Client: What kind of surface does my minibinder cover on its target, the tRNA adenosine deaminase from Actinomycetota?

Consultant: A largely acidic one, made mostly of loops and helices, with a tyrosine, a proline and a phenylalanine set among aspartates and glutamates. Nothing here comes from an assay: the structures and all effects on binding are computed.

Client: The target sequence is: MSALINESSKVEDFGIIAWHEDGRWNVSELTHARDLGSIMDQLNSQATNGGAIALIAIEEDYFVVARALGSQMQMMISDVTYALESDLAADLLEMLDLPFPEEDDDSQPGGDIDLLSDLGMSAMELEALCDDPELFPDEQLDAIASKLGFGNQFAELYESQ

The starting binder, 63 residues long, is: GLEALVAEIRTVPGSPKMRKIFAKIIKQIRESDDPAEREALFQLLQRVHARVKARYEARLAAQ

Here is the predicted structure of the unmutated complex.
Amino acid sequence: MSALINESSKVEDFGIIAWHEDGRWNVSELTHARDLGSIMDQLNSQATNGGAIALIAIEEDYFVVARALGSQMQMMISDVTYALESDLAADLLEMLDLPFPEEDDDSQPGGDIDLLSDLGMSAMELEALCDDPELFPDEQLDAIASKLGFGNQFAELYESQ
Amino acid sequence: GLEALVAEIRTVPGSPKMRKIFAKIIKQIRESDDPAEREALFQLLQRVHARVKARYEARLAAQ
């Protein structure tokens, strides 16, 4: 009974990579959104001169932002408590050397929350976005994409899925 | 009231995130001694539920 309803209502993962080149943003689909190694490889592949940003929504549960610039990799997760039930989240906390959550911990973001500050989204603004109970991960990422200047391209790719 | 809304919330399949959010707001309503705070939280619960329901119905319509 409930298993069939859950499968029919399941929301797929969604991810993009954005990079700025020749005065404009370029956005493409990110594949293997639950594989941290693949995410990092795809980012490094695009980040040769101007860096690259990944925006990743995991179902309707949480989002991840990752940024490669030069040899630096910064990452954040919108809710660290998903490490209890998601391999990607657990891998991310391990790479960031963050404490593993306990079952009764409150939701909270983790990692490099200031990774977009130089692009116009402060750590405080990103934290507020994570904390908004009225937004789903895809909407939170849409707000990020719009703030950074590639919201239309993000929405186009999201609608094509 | 609250119990009618809680019953309605249970009729819509929810993600783990949404179940956590609903549970937190419901707990805050039940624990609050301030009528103005309870009313604001109840309205928040209504808005969040309405959005969850709208998204679920839109997914079904797109099938």

Is binder mutation K20G predicted to give a stronger or a weaker binder than this baseline?

Consultant: A weaker one. K20, in the binder's second helix, hydrogen-bonds to target T81, and with glycine the binder cannot be placed reliably. Glycine removes the bonding side chain and may also loosen the helix. The starting design remains the baseline.

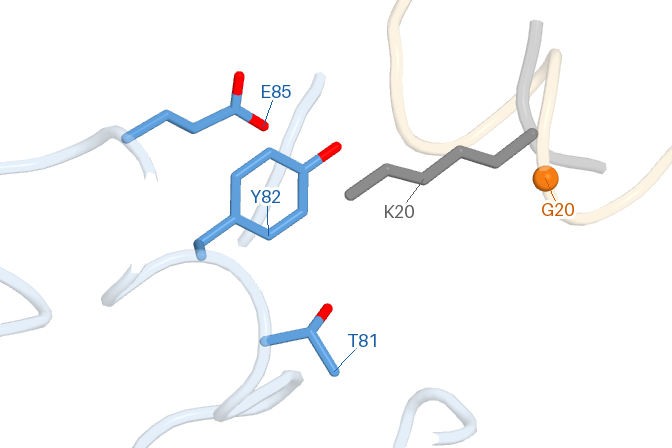
K20G near target T81, Y82 and E85, with the old side chain gray, the new one orange and target residues blue. Here and below, any dashes link polar atoms that lie close in one sampled model; only those that persist from model to model count as bonds in the text.

Client: Do P16Y and I21V together reduce affinity?

Consultant: No, predicted affinity rises, and this design becomes the baseline. In the second helix, P16 only grazes target D61, Y82 and E85, whereas Y16 rests against the latter two and bonds to D61 through its backbone, which, unlike proline's, has an amide hydrogen. V21 sits on target P133 as isoleucine does. Binder S15 and K17 gain hydrogen bonds to target E60 and D61 respectively, and binder K20 gains a salt bridge to target D79. Neither mutation can be credited alone.

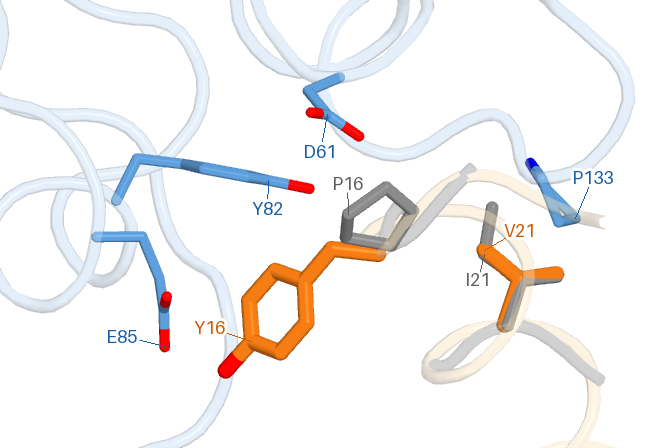
P16Y and I21V with target D61, Y82, E85 and P133.

Client: Briefly, how does R59Y change binding?

Consultant: It erodes modelled binding, so arginine stays. From the third helix, R59 forms a salt bridge with target E60, bonds to the backbone of target S9 and lies against S9 and V11. Tyrosine finds no lasting partner, and the binder shifts, suggesting that the arginine anchors this end.

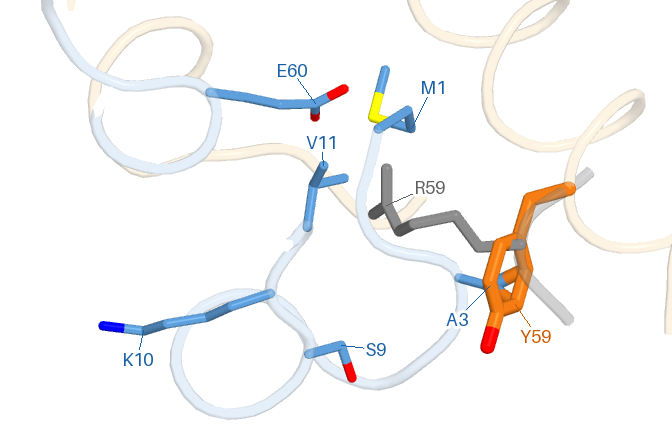
R59Y with target S9, K10, V11 and E60.

Client: Which describes the M18F design, stronger or weaker than the baseline?

Consultant: Stronger, by prediction, and F18 is carried forward. Both side chains reach from the second helix to target F136, so the contacts alone don't explain the gain. The ring may simply fit there better than methionine.

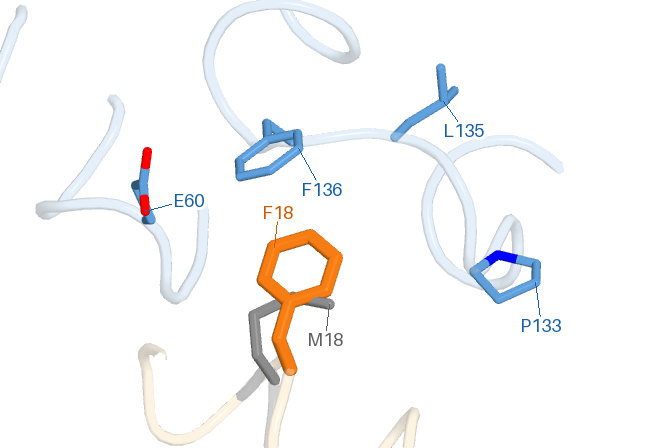
M18F beside target E60, P133, L135 and F136.

Client: Does S15E lower affinity?

Consultant: Yes, computed affinity falls, and the mutation is dropped. S15, in a binder loop, touches target E60 and hydrogen-bonds to its backbone. Glutamate still touches E60 but brings a negative charge close to target E59, E60 and D61, so repulsion is the likely cause. Binder K20 also loses a hydrogen bond to target S107.

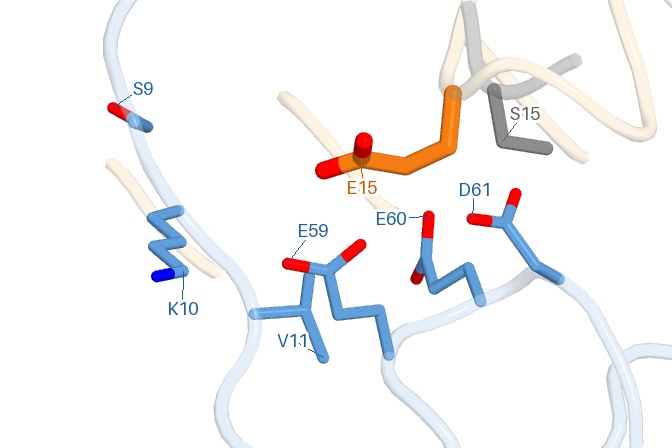
S15E with target E59, E60 and D61.

Client: What does V21Y do to binding?

Consultant: It sharply erodes predicted binding, so valine stays. Tyrosine still meets target P133, but binder L44 loses its contacts with target P133 and E134, and binder K20 its bond to target S107. The large ring probably props the neighbouring surfaces apart.

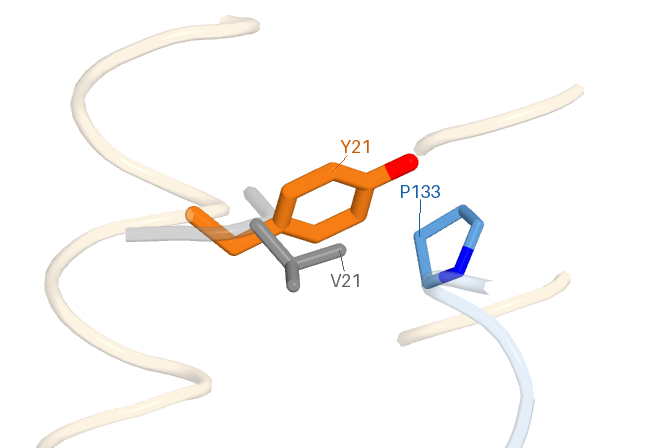
V21Y beside target P133.

Client: Is the K17P design a stronger binder or a weaker one?

Consultant: It is expected to be weaker, and is set aside. K17's backbone bonds to target D61 and Y82, while its side chain reaches the backbone of target L135. Proline, with neither an amide hydrogen nor that reach, holds no stable contact. Binder S15 and Y16 lose their hydrogen bonds too, and new contacts from binder K20 to target Y82 and E85 apparently don't compensate.

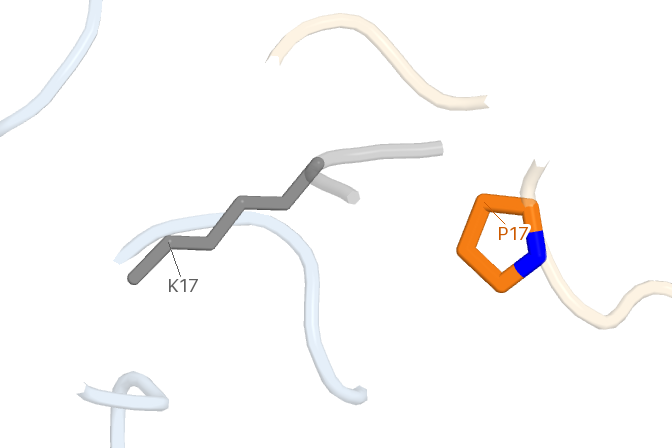
K17P, with the old binder laid onto the new pose and no target residue close enough to draw.

Client: Does R55M cost the binder affinity?

Consultant: Yes, predicted affinity drops steeply, so the baseline stands. R55, in the third helix, forms salt bridges with target E60, D138 and E139 while lying against F136. Methionine touches E60 and F136 but has no charge to offer the three acids. The binder shifts, gaining some contacts elsewhere but losing hydrogen bonds from its S15 and Y16.

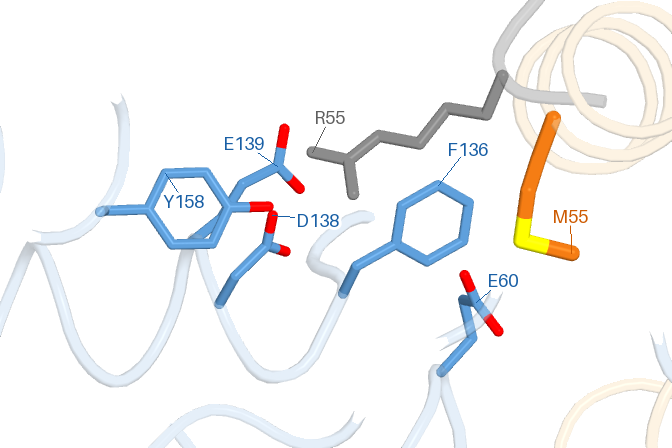
R55M among target E60, F136, D138 and E139.

Client: What is the effect of R47F?

Consultant: Modelled binding suffers greatly, and R47 is retained. This third-helix arginine forms a salt bridge with target E134, whereas phenylalanine only leans on that residue, and binder L44 loses touch with target P133. A nonpolar ring seems a poor partner for this carboxylate.

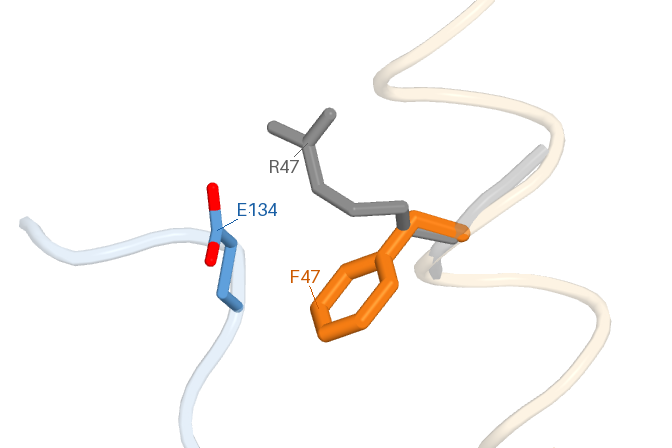
R47F beside target E134.

Client: Would R59S make the binder stronger or weaker?

Consultant: Weaker, the prediction says, so it isn't kept. Serine merely brushes target K10, giving up arginine's salt bridge to target E60 and its contacts with S9 and V11. Since tyrosine also falls short, the position probably needs both reach and positive charge.

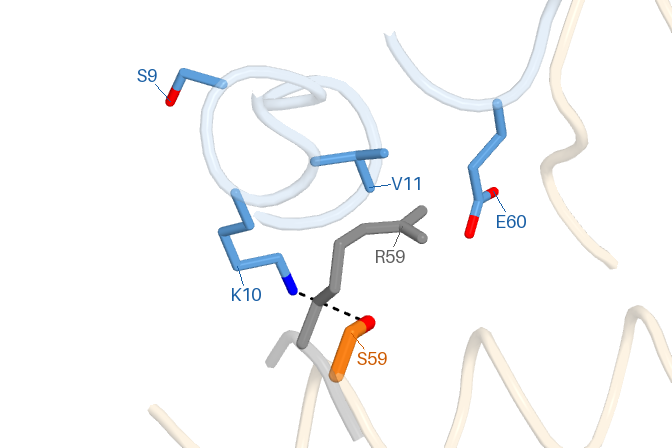
R59S with target S9, K10, V11 and E60.

Client: Does affinity go down with R51F?

Consultant: Yes, computed affinity falls a long way, and the baseline is unchanged. R51, in the third helix, bonds to the backbone of target E134, lies on F136 and pairs with E139. The phenylalanine design has no dependable placement, so its contacts are unknown, but a ring could not replace either polar interaction.

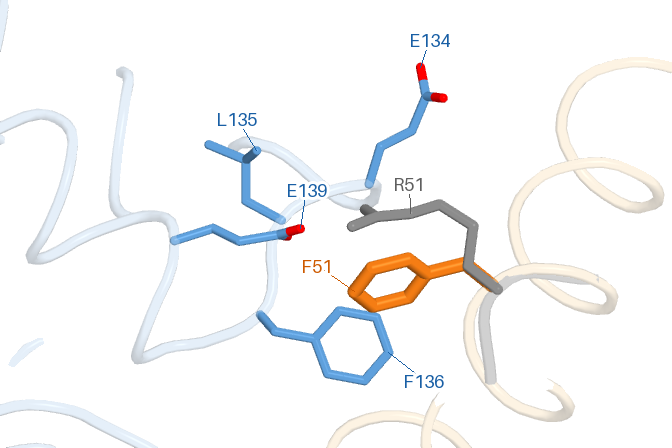
R51F laid onto the earlier design's pose, with target E134, L135, F136 and E139.

Client: How does R55H alter binding?

Consultant: It greatly weakens predicted binding and is discarded. Histidine keeps contact with target F136 and hydrogen-bonds to target E60, as binder Y56 now does too. But all three salt bridges go, and binder R51 comes off F136. Histidine is shorter and mostly neutral, which likely suits this acidic cluster poorly.

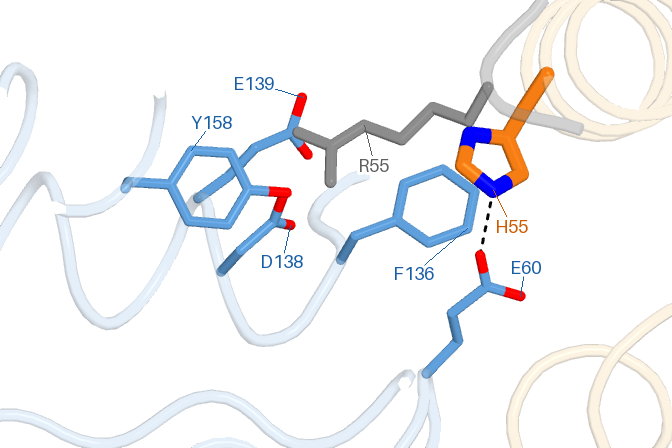
R55H among target E60, F136, D138 and E139.

Client: And R55N: stronger than the baseline, or weaker?

Consultant: Far weaker, as modelled, so arginine remains. Asparagine also hydrogen-bonds to target E60 and touches F136, without any salt bridge. Methionine, histidine and asparagine all preserve contact with F136, which points to charge pairing as arginine's key contribution.

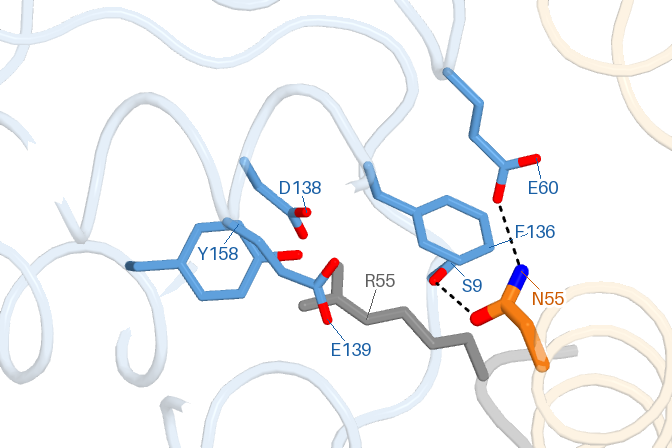
R55N with target S9, E60, F136, D138 and E139.

Client: Does K17R reduce affinity?

Consultant: No, affinity is predicted to increase, and this is the new baseline. Arginine keeps lysine's bonds to target D61, Y82 and L135 and adds one to the backbone of target D132. Its broad guanidinium group can bridge two backbone carbonyls, which plausibly explains the gain at unchanged charge.

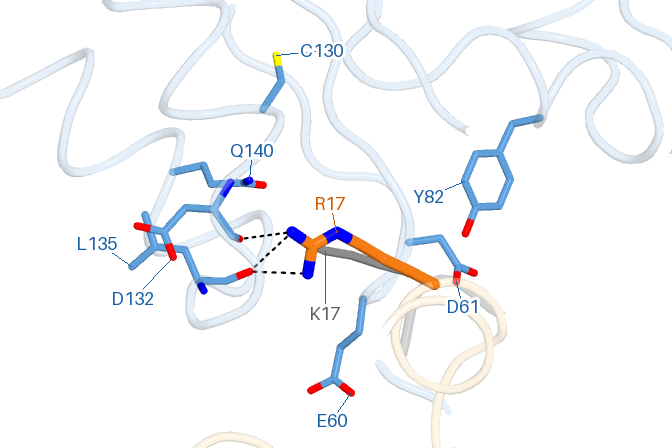
K17R with target D61, Y82, D132 and L135.

Client: What happens to binding with Y16R?

Consultant: It gets a predicted boost, and R16 joins the baseline. Like tyrosine, arginine bonds through its backbone to target D61 and lies against Y82 and E85, but it also forms a salt bridge with E85. Its long stem seems to preserve the packing while its tip adds attraction.

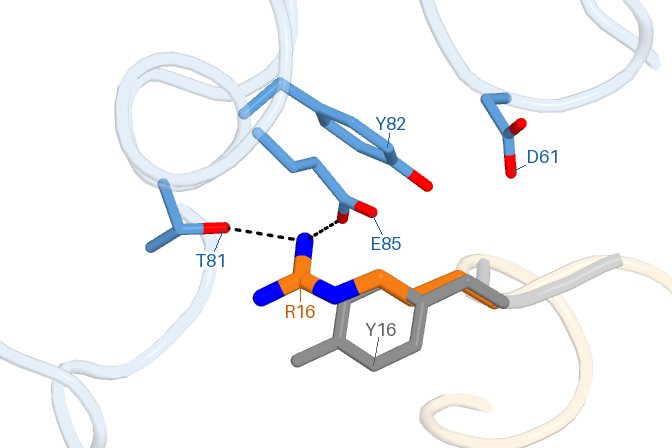
Y16R with target D61, T81, Y82 and E85.

Client: Is a design with both S15D and V48R stronger or weaker?

Consultant: Much weaker in the prediction, and neither mutation is kept. In the baseline, S15 bonds to target E60 and V48, in the third helix, rests on target E134. The new design has no trustworthy bound arrangement. Aspartate may be repelled, as glutamate seems to be, or arginine may crowd the interface, but their effects can't be separated.

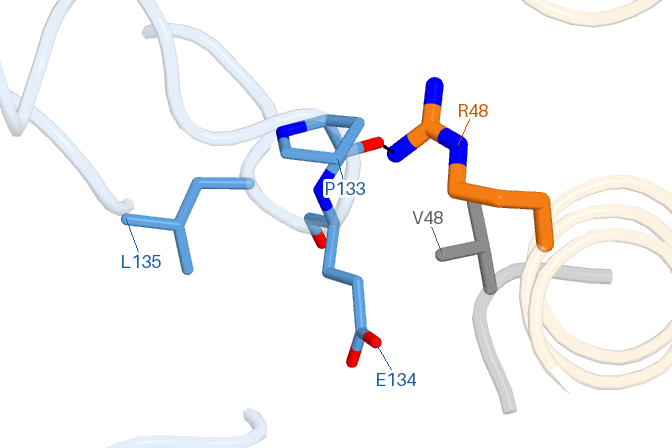
V48R with target P133, E134 and L135.

Client: Does F18Q weaken affinity?

Consultant: No, computed affinity is about steady, and the baseline keeps F18. Glutamine still lies against target F136 and adds a hydrogen bond to target E60, while binder V52 gains contact with F136. Those additions may offset losing the ring, so an aromatic side chain doesn't appear essential.

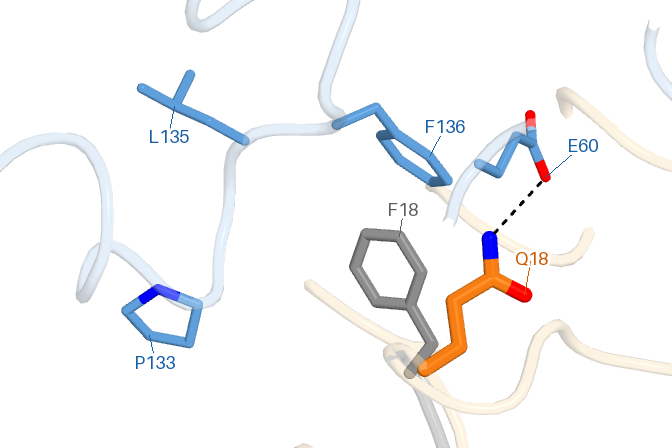
F18Q beside target E60, P133, L135 and F136.

Client: How would you sum up the effect of L60R?

Consultant: It leaves predicted binding much as it is, so leucine stays. Neither side chain at this third-helix position holds a stable contact with the target, although binder Q63 now touches target S8. Extra positive charge seems to do little without a partner.

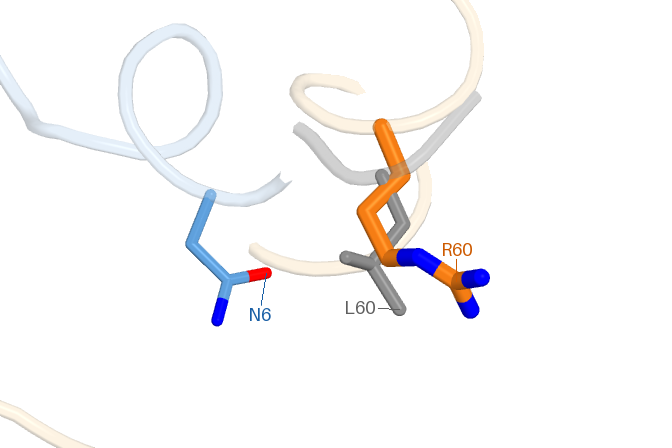
L60R with target N6.

Client: Does V21A give a stronger or a weaker binder?

Consultant: A weaker one is predicted, and valine is kept. Alanine hardly reaches target P133, where valine sits snugly. Nearby contacts rearrange: binder R16, for instance, trades its bond to target D61 and packing on E85 for a bond to Y82 and a salt bridge to E103. Taken with tyrosine's result, this suggests a space sized for a medium side chain.

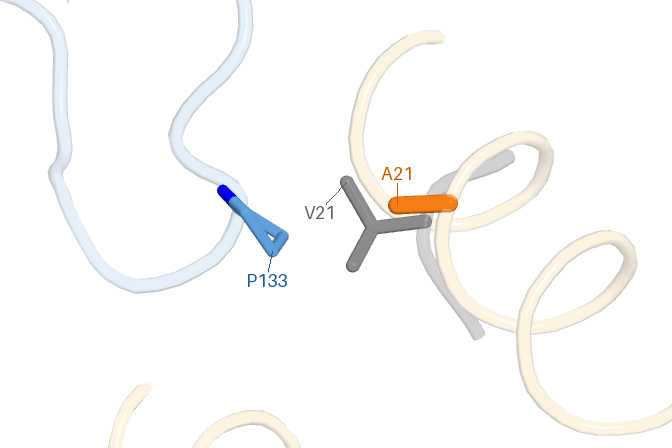
V21A beside target P133.

Client: Which design comes out best overall?

Consultant: The one carrying P16R, K17R, M18F and I21V relative to the start. It is predicted to bind far better than the starting design, with a confidently modelled interface. Its sequence is: GLEALVAEIRTVPGSRRFRKVFAKIIKQIRESDDPAEREALFQLLQRVHARVKARYEARLAAQ

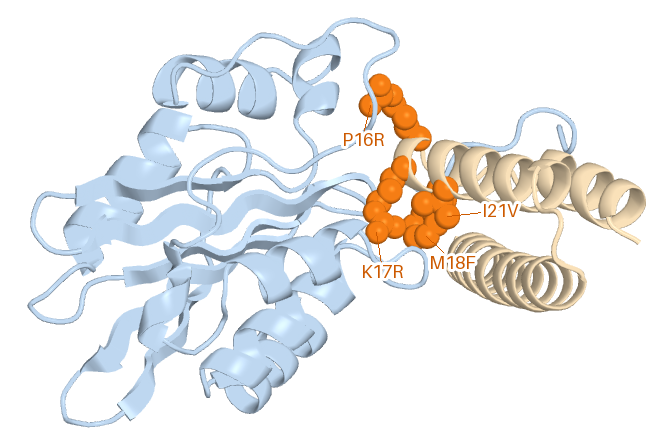
The whole final complex, with the target pale blue, the binder pale orange and side chains that differ from the start as orange spheres.

Client: So what does this target want from a binder?

Consultant: The predictions favor arginines placed where they meet particular acids or backbone carbonyls. On the binder's third helix, R47 pairs with target E134, R51 with E139, R55 with E60, D138 and E139, and R59 with E60. Every replacement tried at these positions lowers predicted binding, most severely at the first three. On the second helix, R16 pairs with target E85 and R17 reaches the backbone of target D132 and L135, while both bond to target D61 through their own backbones. Binder K20 adds links to target D79, T81 and S107.

Among these charges, the predictions favor a close fit on the target loop from P133 to F136. Binder position 21 does best with a medium nonpolar side chain such as valine, position 18 takes phenylalanine or glutamine, and binder L44 and V48 complete the packing. At binder position 15, small, neutral serine is favored beside the target's acids.

They argue against negative charge at binder position 15, proline at 17, glycine at 20, a very large or very small side chain at 21, and trading any of the salt-bridging arginines on the third helix for a neutral residue, even one that still touches the target.